# Antibody mutations at the strand surface of a DRBM domain

The binder covered a surface formed mainly by β-strands, where glutamates and lysines lay among leucine and tyrosine side chains. This surface belonged to a DRBM domain-containing protein from a Deltaproteobacteria bacterium, and the binder was an antibody Fv. All structures and binding outcomes described here were computed rather than measured.

Target sequence: MEAVLAAVYLDGGYQKLKEVVERLFGNIFMGSRSPLEFLNRDFKTRLQEFTQNEYKETPTYELEKETGPDHDKTFYVSVLVGDKKVGYGVGKSKKAAEQKAAEKALEVLQKEKNAQ

Starting design: VH: DVQLQESGPSLVKPSQTLSLTCSVTGDSVSNGLWSWIRKFPGNRLEYMGFVDFDGYTDYNPSLKSRISITRDTSKNQYYLDLNSVTTEDTATYYCANNPPAYWGQGTLVTVSA VL: DIVLTQSPATLSVTPGNSVSLSCRASQSVDNFLHWYQQKSHESPRLLIKYASQLASGIPSRFSGSGSGTDFTLSINSVETEDFGMYFCQQSKSNPDTFGGGTKLEIK

A model of the two together, with the target as the first chain:
Amino acid sequence: MEAVLAAVYLDGGYQKLKEVVERLFGNIFMGSRSPLEFLNRDFKTRLQEFTQNEYKETPTYELEKETGPDHDKTFYVSVLVGDKKVGYGVGKSKKAAEQKAAEKALEVLQKEKNAQ
Amino acid sequence: DVQLQESGPSLVKPSQTLSLTCSVTGDSVSNGLWSWIRKFPGNRLEYMGFVDFDGYTDYNPSLKSRISITRDTSKNQYYLDLNSVTTEDTATYYCANNPPAYWGQGTLVTVSA
Amino acid sequence: DIVLTQSPATLSVTPGNSVSLSCRASQSVDNFLHWYQQKSHESPRLLIKYASQLASGIPSRFSGSGSGTDFTLSINSVETEDFGMYFCQQSKSNPDTFGGGTKLEIK
Repeated sequence: MEAVLAAVYLDGGYQKLKEVVERLFGNIFMGSRSPLEFLNRDFKTRLQEFTQNEYKETPTYELEKETGPDHDKTFYVSVLVGDKKVGYGVGKSKKAAEQKAAEKALEVLQKEKNAQ
Repeated sequence: DVQLQESGPSLVKPSQTLSLTCSVTGDSVSNGLWSWIRKFPGNRLEYMGFVDFDGYTDYNPSLKSRISITRDTSKNQYYLDLNSVTTEDTATYYCANNPPAYWGQGTLVTVSA
Repeated sequence: DIVLTQSPATLSVTPGNSVSLSCRASQSVDNFLHWYQQKSHESPRLLIKYASQLASGIPSRFSGSGSGTDFTLSINSVETEDFGMYFCQQSKSNPDTFGGGTKLEIK
């Protein structure tokens, strides 16, 4: 998949990549603003690696709230390390909200570590 | 561990604004959802609303015209303002995270002439 | 608003016995149902989150079950420190709402 998408980018640039990704993955952008941002993001994996290395913990995700009509729901998700909520995210899918929560958690936890 | 503590006046006159402060330690108000909940005489609990990690708010519709929840991240505090109070707003007010796992000790606010 | 109806209003029990407290929602809240204990002059204490998940630091004699509209808090072998008020709360739909409470008292 990455090799195909990279070839599209090299052949047609950012705009063409965006069109291809939207056609292939239209309903799975997970709150991303662009196809390239989606392709470069894996905050859940990065958070898992960080917390396992630093704390010997695996992050867990909790759906806190869903709002709006069935065809346009908004999801609030938290991420926990141990029993502590370390990040929160909002998105149009559970997965998009989870990625946002992981992004926030990485920011918070890295800031706390660097402040030591 | 996360700790929350309410502060503010215990007595407010009708038609005035009830203003409370929640001081948070052990976590940042920029991280998560931060709520106000009140308990009326007779043990009835009412969820008032929250401010989220980006500063956006979501209020109980019954209070929407009178309530404001704000925060000051530099002080690690968030606030409740309830306008145009009546004696029916007499209650113990709690600040809490969301979902409410950590609660302040509560502060009784009496609305009386 | 989603109405949560708790029953019974009062439950008298001898320490050592087991009890179950009921919470019924006026419409489905999926698993967005939480249980709290509140003793006199204390703040509420989260016991169970998301219908069945034991909160941190809560003894394993507490458990929760149910989904949708019917939920149960169970206390296996009630201890004297367990007496007080118990509330359910839904967080599925705005506004969040609480049940009217069940008072657990010594028989």

Numbering ran sequentially along each chain, without an antibody numbering scheme. Binder residues are labelled heavy or light, and all others belong to the target. Each design was built on, and compared with, the running best, which was initially the starting design.

## 1. Light D30L + light S91I

Light D30, in CDR-L1, lay near the like-charged target E66, while light S91, in CDR-L3, grazed E64 and K65. The pair was evaluated for binding, and the prediction was unfavorable. No reliable pose emerged. Any relief of repulsion may have been outweighed by placing hydrophobic groups beside charged residues.

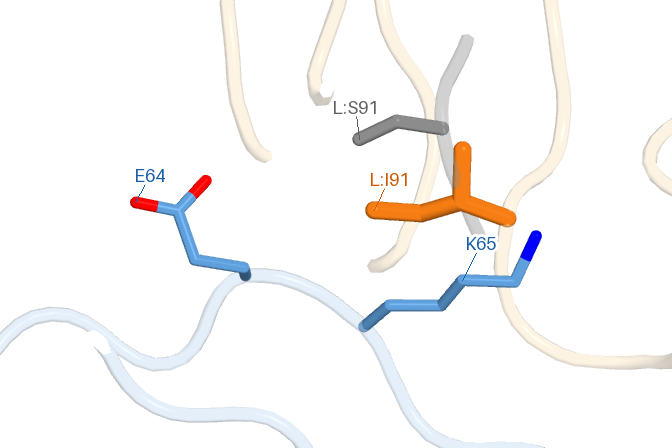
Light S91I with target E64 and K65, showing the old side chain in gray, the new in orange and target residues in blue. These views use one predicted model apiece and draw its polar contacts as dashes; some don't hold up in repeat predictions, and the text doesn't count them.

## 2. Heavy L33S + light F32Y

Heavy L33, in CDR-H1, rested against target Y88, and light F32, in CDR-L1, against L63. The mutations were predicted to leave the binder holding the target less tightly. Its placement became uncertain, perhaps because serine offered less nonpolar surface or tyrosine's hydroxyl fitted poorly.

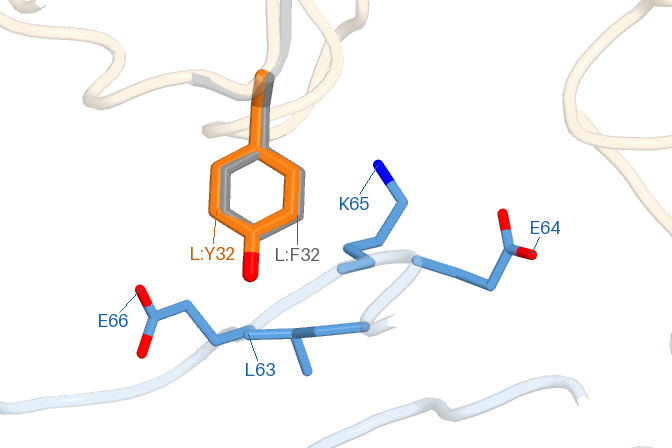
Light F32Y, overlaid on the earlier pose, with target L63, E64, K65 and E66.

## 3. Heavy L33P + heavy P99A

Heavy L33 contacted target Y88, and heavy P99, in CDR-H3, lay against E64. Carrying these mutations, the design was expected to be a weaker binder than the running best. It lacked a dependable pose. Adding one proline and removing another could have reshaped both loops.

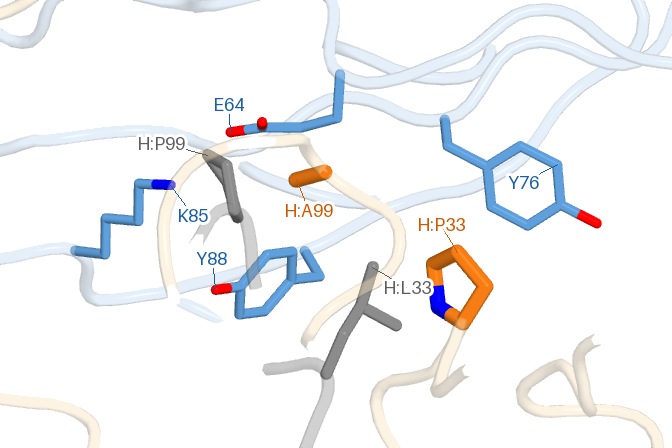
Heavy P99A + heavy L33P with target E64, Y76, K85 and Y88.

## 4. Heavy F53D + light K49W

Heavy F53, in CDR-H2, leaned on target Y88 and K104, while the framework residue light K49 formed a salt bridge with E62. The computed effect on binding was unfavorable. The complex could not be placed with confidence, plausibly because aromatic packing and a charge pair were removed together.

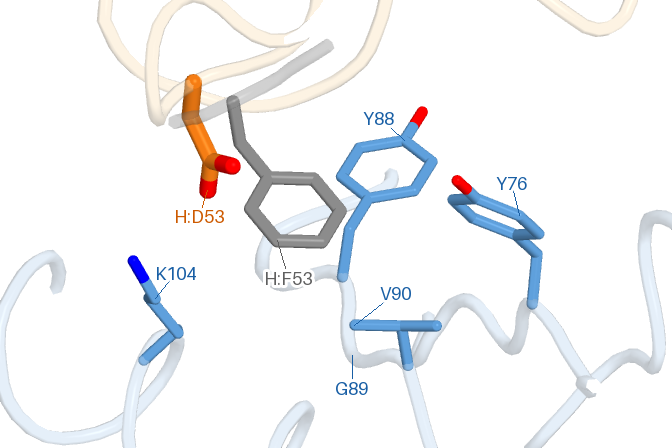
Heavy F53D, overlaid on the earlier pose, with target Y76, Y88, G89, V90 and K104.

## 5. Light F32M + light S52T

Light F32 touched target L63, whereas light S52, in CDR-L2, had no persistent contact. The pair was predicted to make binding far tighter, and this design became the running best.

Light M32 packed against both L63 and E64, while light T52 remained uninvolved. Heavy N31 gained contact with Y88, and heavy L33 with K65 and Y76. Heavy F53 and heavy D54 let go of K104, as heavy P99 did of E64. Flexible methionine may have allowed the Fv to settle differently on the strands, although its contribution was not isolated.

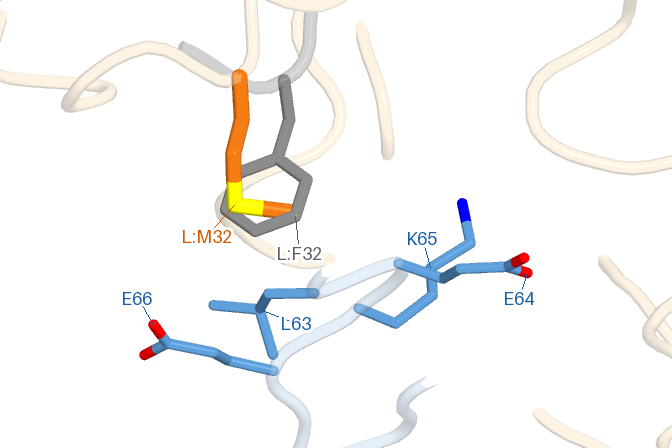
Light F32M with target L63, E64, K65 and E66.

## 6. Heavy F50Q + light Y50W

Heavy F50, in CDR-H2, lay against target K65 and Y76. Light Y50, in CDR-L2, touched E62 and hydrogen-bonded to the L63 backbone. With both replaced, the design was modelled as a far weaker binder than the running best. No convincing pose remained. Glutamine gave up an aromatic face, and tryptophan was bulkier and lacked the hydroxyl, so either could have been responsible.

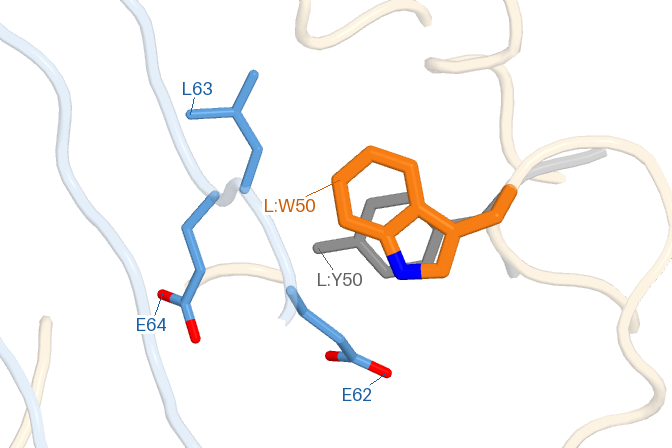
Light Y50W, overlaid on the earlier pose, with target E62, L63 and E64.

## 7. Heavy L33A + heavy F50L

Heavy L33 and heavy F50 both packed against target K65 and Y76. Their replacement was evaluated, and the prediction was strongly unfavorable. The binding arrangement was unresolved. Shrinking both side chains probably left too little cover for the tyrosine ring and the lysine's hydrocarbon stem.

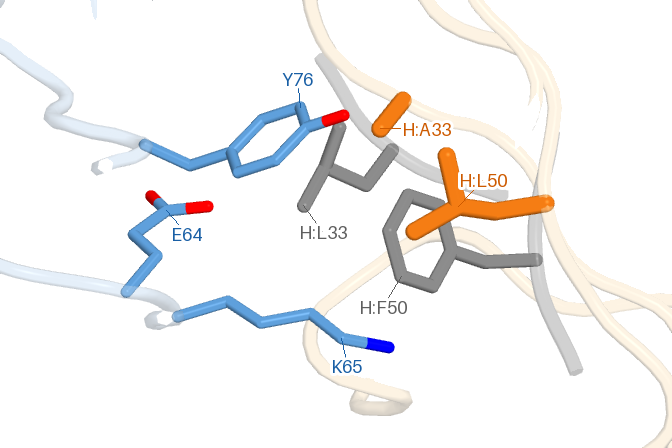
Heavy F50L + heavy L33A with target E64, K65 and Y76.

## 8. Heavy D54I + light Y50R

Heavy D54, in CDR-H2, no longer had a stable partner, while light Y50 engaged target E62 and the L63 backbone. The mutations were expected to leave binding far looser.

Heavy I54 made no lasting contact. Light R50 retained the tyrosine's contacts and added a salt bridge to E62, but heavy N98, in CDR-H3, lost hydrogen bonds to E64 and K85. The new charge pair apparently did not offset the disturbance elsewhere.

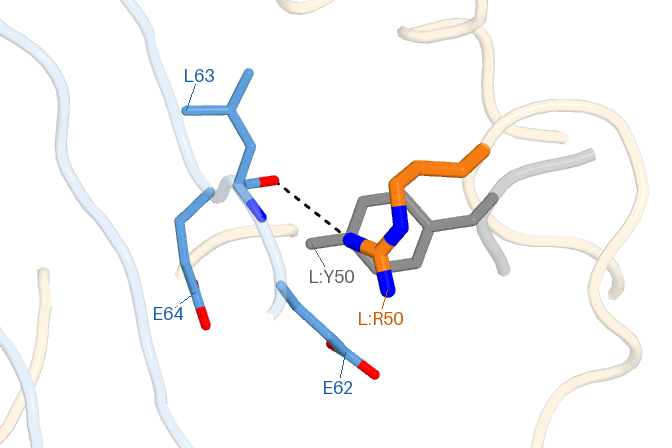
Light Y50R with target E62, L63 and E64.

## 9. Light Y50K + light K92G

Light Y50 met target E62 and L63, and light K92, in CDR-L3, packed against E66 and formed a salt bridge with it. Carrying this pair, the design was predicted to be a much weaker binder than the running best.

Light K50 preserved the tyrosine's contacts, but light G92 exchanged the E66 interactions for a backbone hydrogen bond to K73. Heavy N98 lost hydrogen bonds to E64, K65 and K85. These losses probably mattered, and lysine, like arginine, may have positioned the Fv less well than a rigid tyrosine.

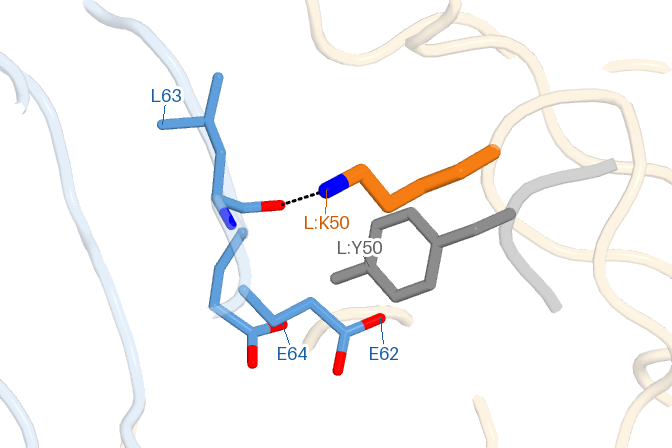
Light Y50K with target E62, L63 and E64.

## 10. Light K49N + light K92N

Light K49 and light K92 formed salt bridges with target E62 and E66, respectively. The computed verdict on their replacement was strongly unfavorable. No trustworthy pose was found, consistent with short, neutral asparagines being unable to replace lysines opposite acidic residues.

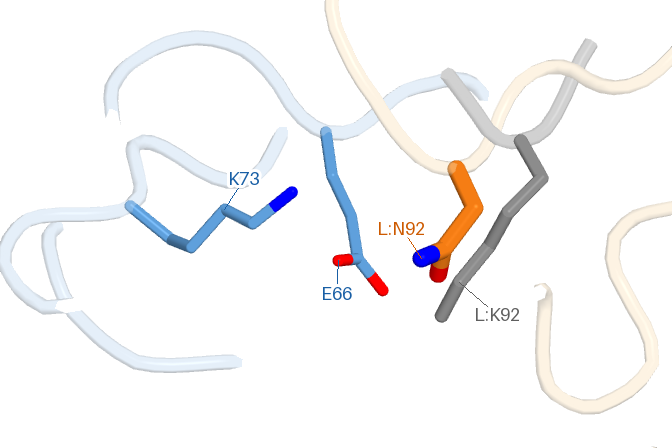
Light K92N with target E66 and K73.

## 11. Heavy L33I + heavy N98E

Heavy L33 packed against target K65 and Y76, while heavy N98 hydrogen-bonded to E64, K65 and, through its backbone, K85. The pair was predicted to loosen binding greatly.

Heavy I33 retained only Y76, and heavy E98 scarcely reached the asparagine's partners. Heavy N31 lost its contact with Y88, and heavy Y47 its hydrogen bond to K65. Glutamate may have been repelled by E64, while isoleucine's earlier branching may have spoiled the fit against K65.

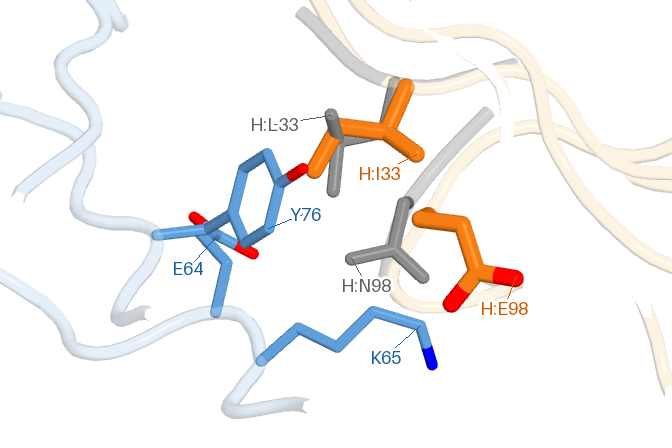
Heavy N98E + heavy L33I with target E64, K65 and Y76.

## 12. Heavy L33R + light Q53L

Heavy L33 sat against target K65 and Y76, while light Q53, in CDR-L2, only brushed E62. With these mutations, the design was expected to be a far weaker binder than the running best. Its pose was uncertain. Arginine beside K65 could have introduced both crowding and repulsion.

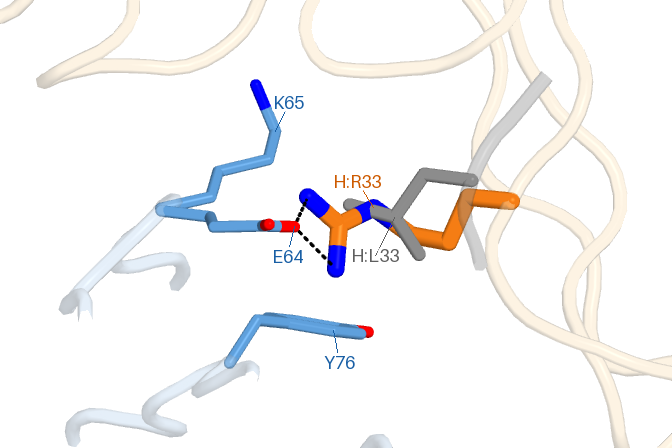
Heavy L33R with target E64, K65 and Y76.

## 13. Heavy F53M + light S91E

Heavy F53 covered target Y76, Y88, G89 and V90, and light S91 had marginal contact with E64 and K65. The predicted effect on binding was strongly unfavorable.

Heavy M53 retained only Y76 and Y88. Light E91 formed a salt bridge with K65, and packing appeared between heavy P99 and E64 and between light M32 and K65. However, heavy Y47 lost its hydrogen bond to K65, and heavy N98 those to E64 and K65. The glutamate may have drawn K65 from its existing partners, while methionine covered less of the strands than a ring.

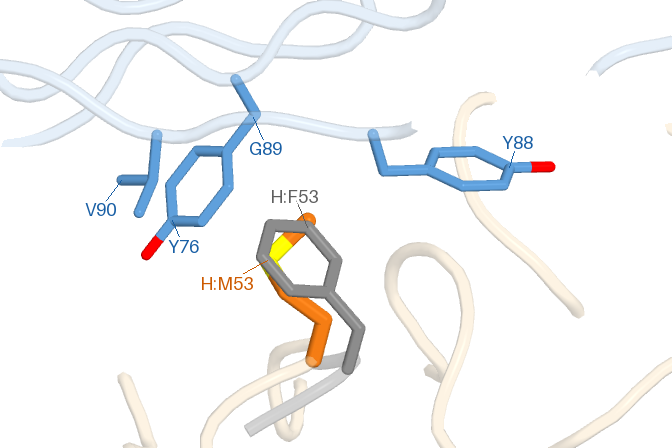
Heavy F53M with target Y76, Y88, G89 and V90.

## 14. Heavy G32Y + light D96W

Heavy G32, in CDR-H1, grazed target Y88, and light D96, in CDR-L3, formed a salt bridge with K65. The mutations were modelled as leaving the binder far less tightly bound. No credible pose resulted, possibly because large rings crowded the interface while K65 lost its countercharge.

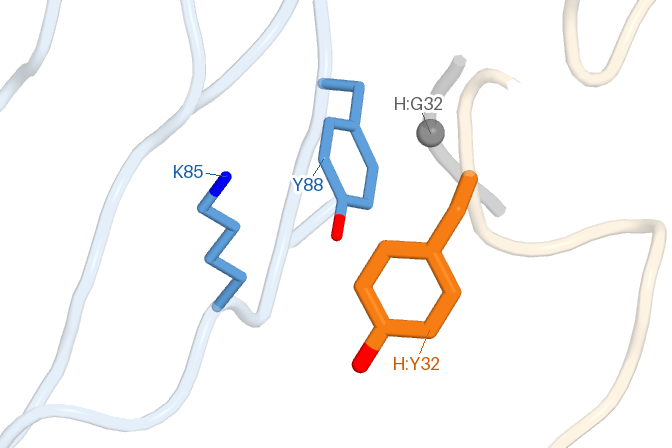
Heavy G32Y, overlaid on the earlier pose, with target K85 and Y88.

## 15. Heavy G32F + light M32Y

Heavy G32 lay at the margin of target Y88, and light M32 packed against L63 and E64. Carrying both mutations, the design was predicted to be a much weaker binder than the running best. It could not be positioned reliably. Either the heavy loop depended on glycine's small size and flexibility, or tyrosine suited the light position poorly, as design 2 also hinted.

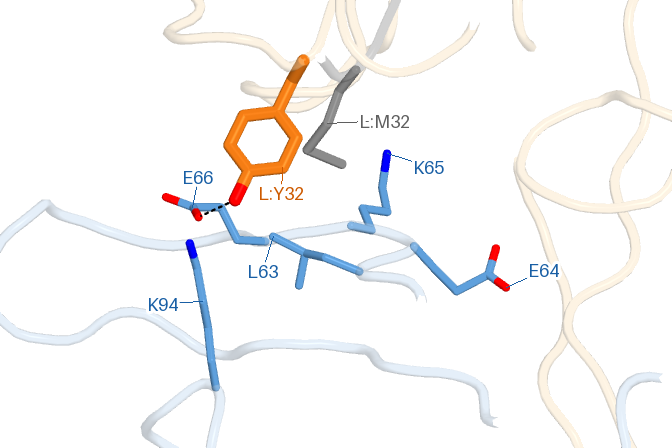
Light M32Y with target L63, E64, K65, E66 and K94.

## 16. Heavy F53Y + heavy D58H

Heavy F53 spanned target Y76, Y88, G89 and V90, and heavy D58, also in CDR-H2, touched T67. The pair was evaluated, and the prediction was favorable, making this the running best.

Heavy Y53 packed against Y76, K85 and Y88 and hydrogen-bonded to E64 and K85. Heavy H58 kept T67 and added a hydrogen bond to Y76. Heavy N31 traded Y88 packing for a backbone hydrogen bond to K85, and heavy L33 gained E64. Heavy F50 lost Y76, and heavy N98 lost a hydrogen bond to E64, though it still bonded to that residue's backbone. Rings bearing polar groups seemed to suit this mixed surface, but the credit could not be divided between them.

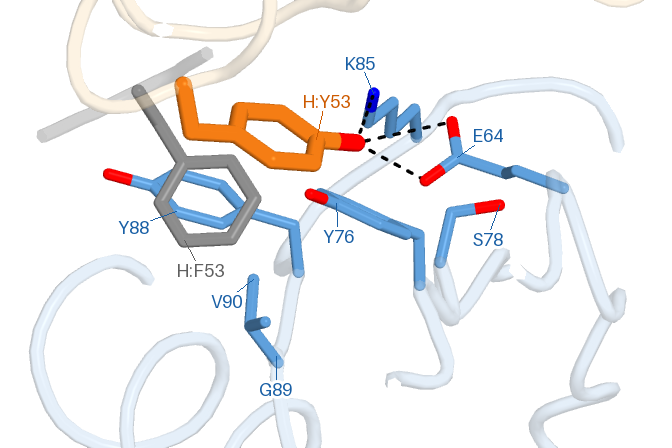
Heavy F53Y with target E64, Y76, S78, K85, Y88, G89 and V90.

## 17. Heavy S30T + heavy N98Y

Heavy S30, in CDR-H1, skimmed target Y88, while heavy N98 touched K65 and hydrogen-bonded to the E64 backbone. The pair was predicted to leave binding less tight, so the running best stood.

Heavy T30 remained peripheral. Heavy Y98 packed against and hydrogen-bonded to K65 but lost the E64 bond. Light S91 gained a backbone hydrogen bond to K65, while packing was lost between heavy L33 and K65 and between light K92 and E66. The larger ring may have displaced neighboring contacts.

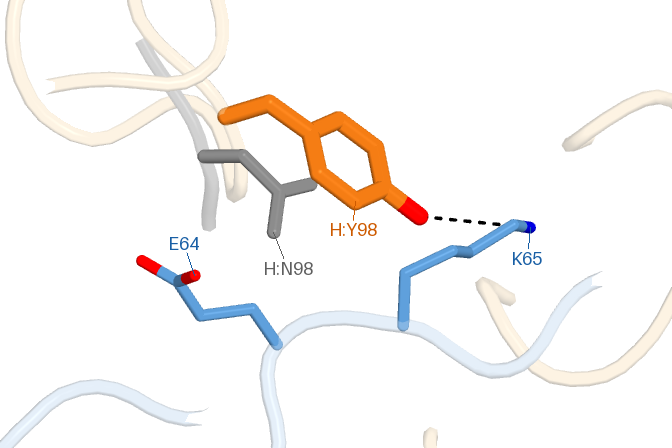
Heavy N98Y with target E64 and K65.

## The resulting design and the target's preferences

Design 16 was the best overall, carrying light F32M + light S52T + heavy F53Y + heavy D58H. It was predicted to bind far better than the starting design, with moderate confidence in the modelled interface.

Final design: VH: DVQLQESGPSLVKPSQTLSLTCSVTGDSVSNGLWSWIRKFPGNRLEYMGFVDYDGYTHYNPSLKSRISITRDTSKNQYYLDLNSVTTEDTATYYCANNPPAYWGQGTLVTVSA VL: DIVLTQSPATLSVTPGNSVSLSCRASQSVDNMLHWYQQKSHESPRLLIKYATQLASGIPSRFSGSGSGTDFTLSINSVETEDFGMYFCQQSKSNPDTFGGGTKLEIK

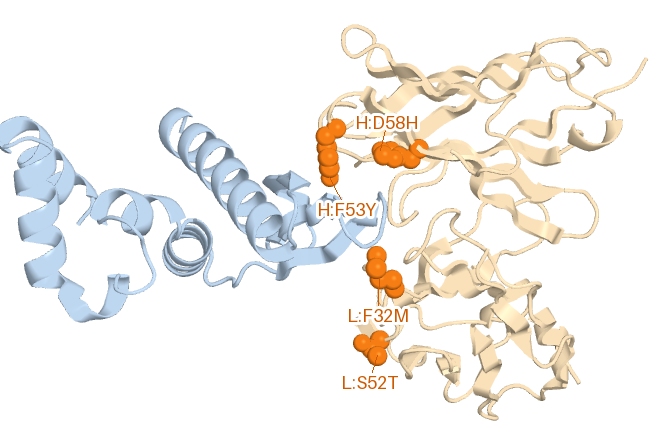
The final complex, with the target in pale blue, the binder in pale orange and side chains differing from the start as orange spheres.

Because mutations came in pairs, preferences at single positions remained inferences. Along the target strand from E62 to T67, the predictions favored complementary charges: light K49 opposite E62, light K92 opposite E66 and light D96 opposite K65. They also favored flexible, nonpolar light M32 against L63, aromatic light Y50 bonding to the L63 backbone, and compact, neutral heavy N98 beside E64. Heavy L33 and heavy F50 supplied hydrophobic cover for K65. Around T67, Y76, K85 and Y88, the favored side chains were hydrogen-bonding rings, heavy Y53 and heavy H58, with heavy D52 also engaging Y76.

The predictions argued against removing the established charge pairs, replacing heavy L33 or light Y50, and putting an aromatic at heavy 32 or tyrosine at light 32. They also disfavored designs that added a salt bridge at the expense of the hydrogen bonds around target E64 and K65.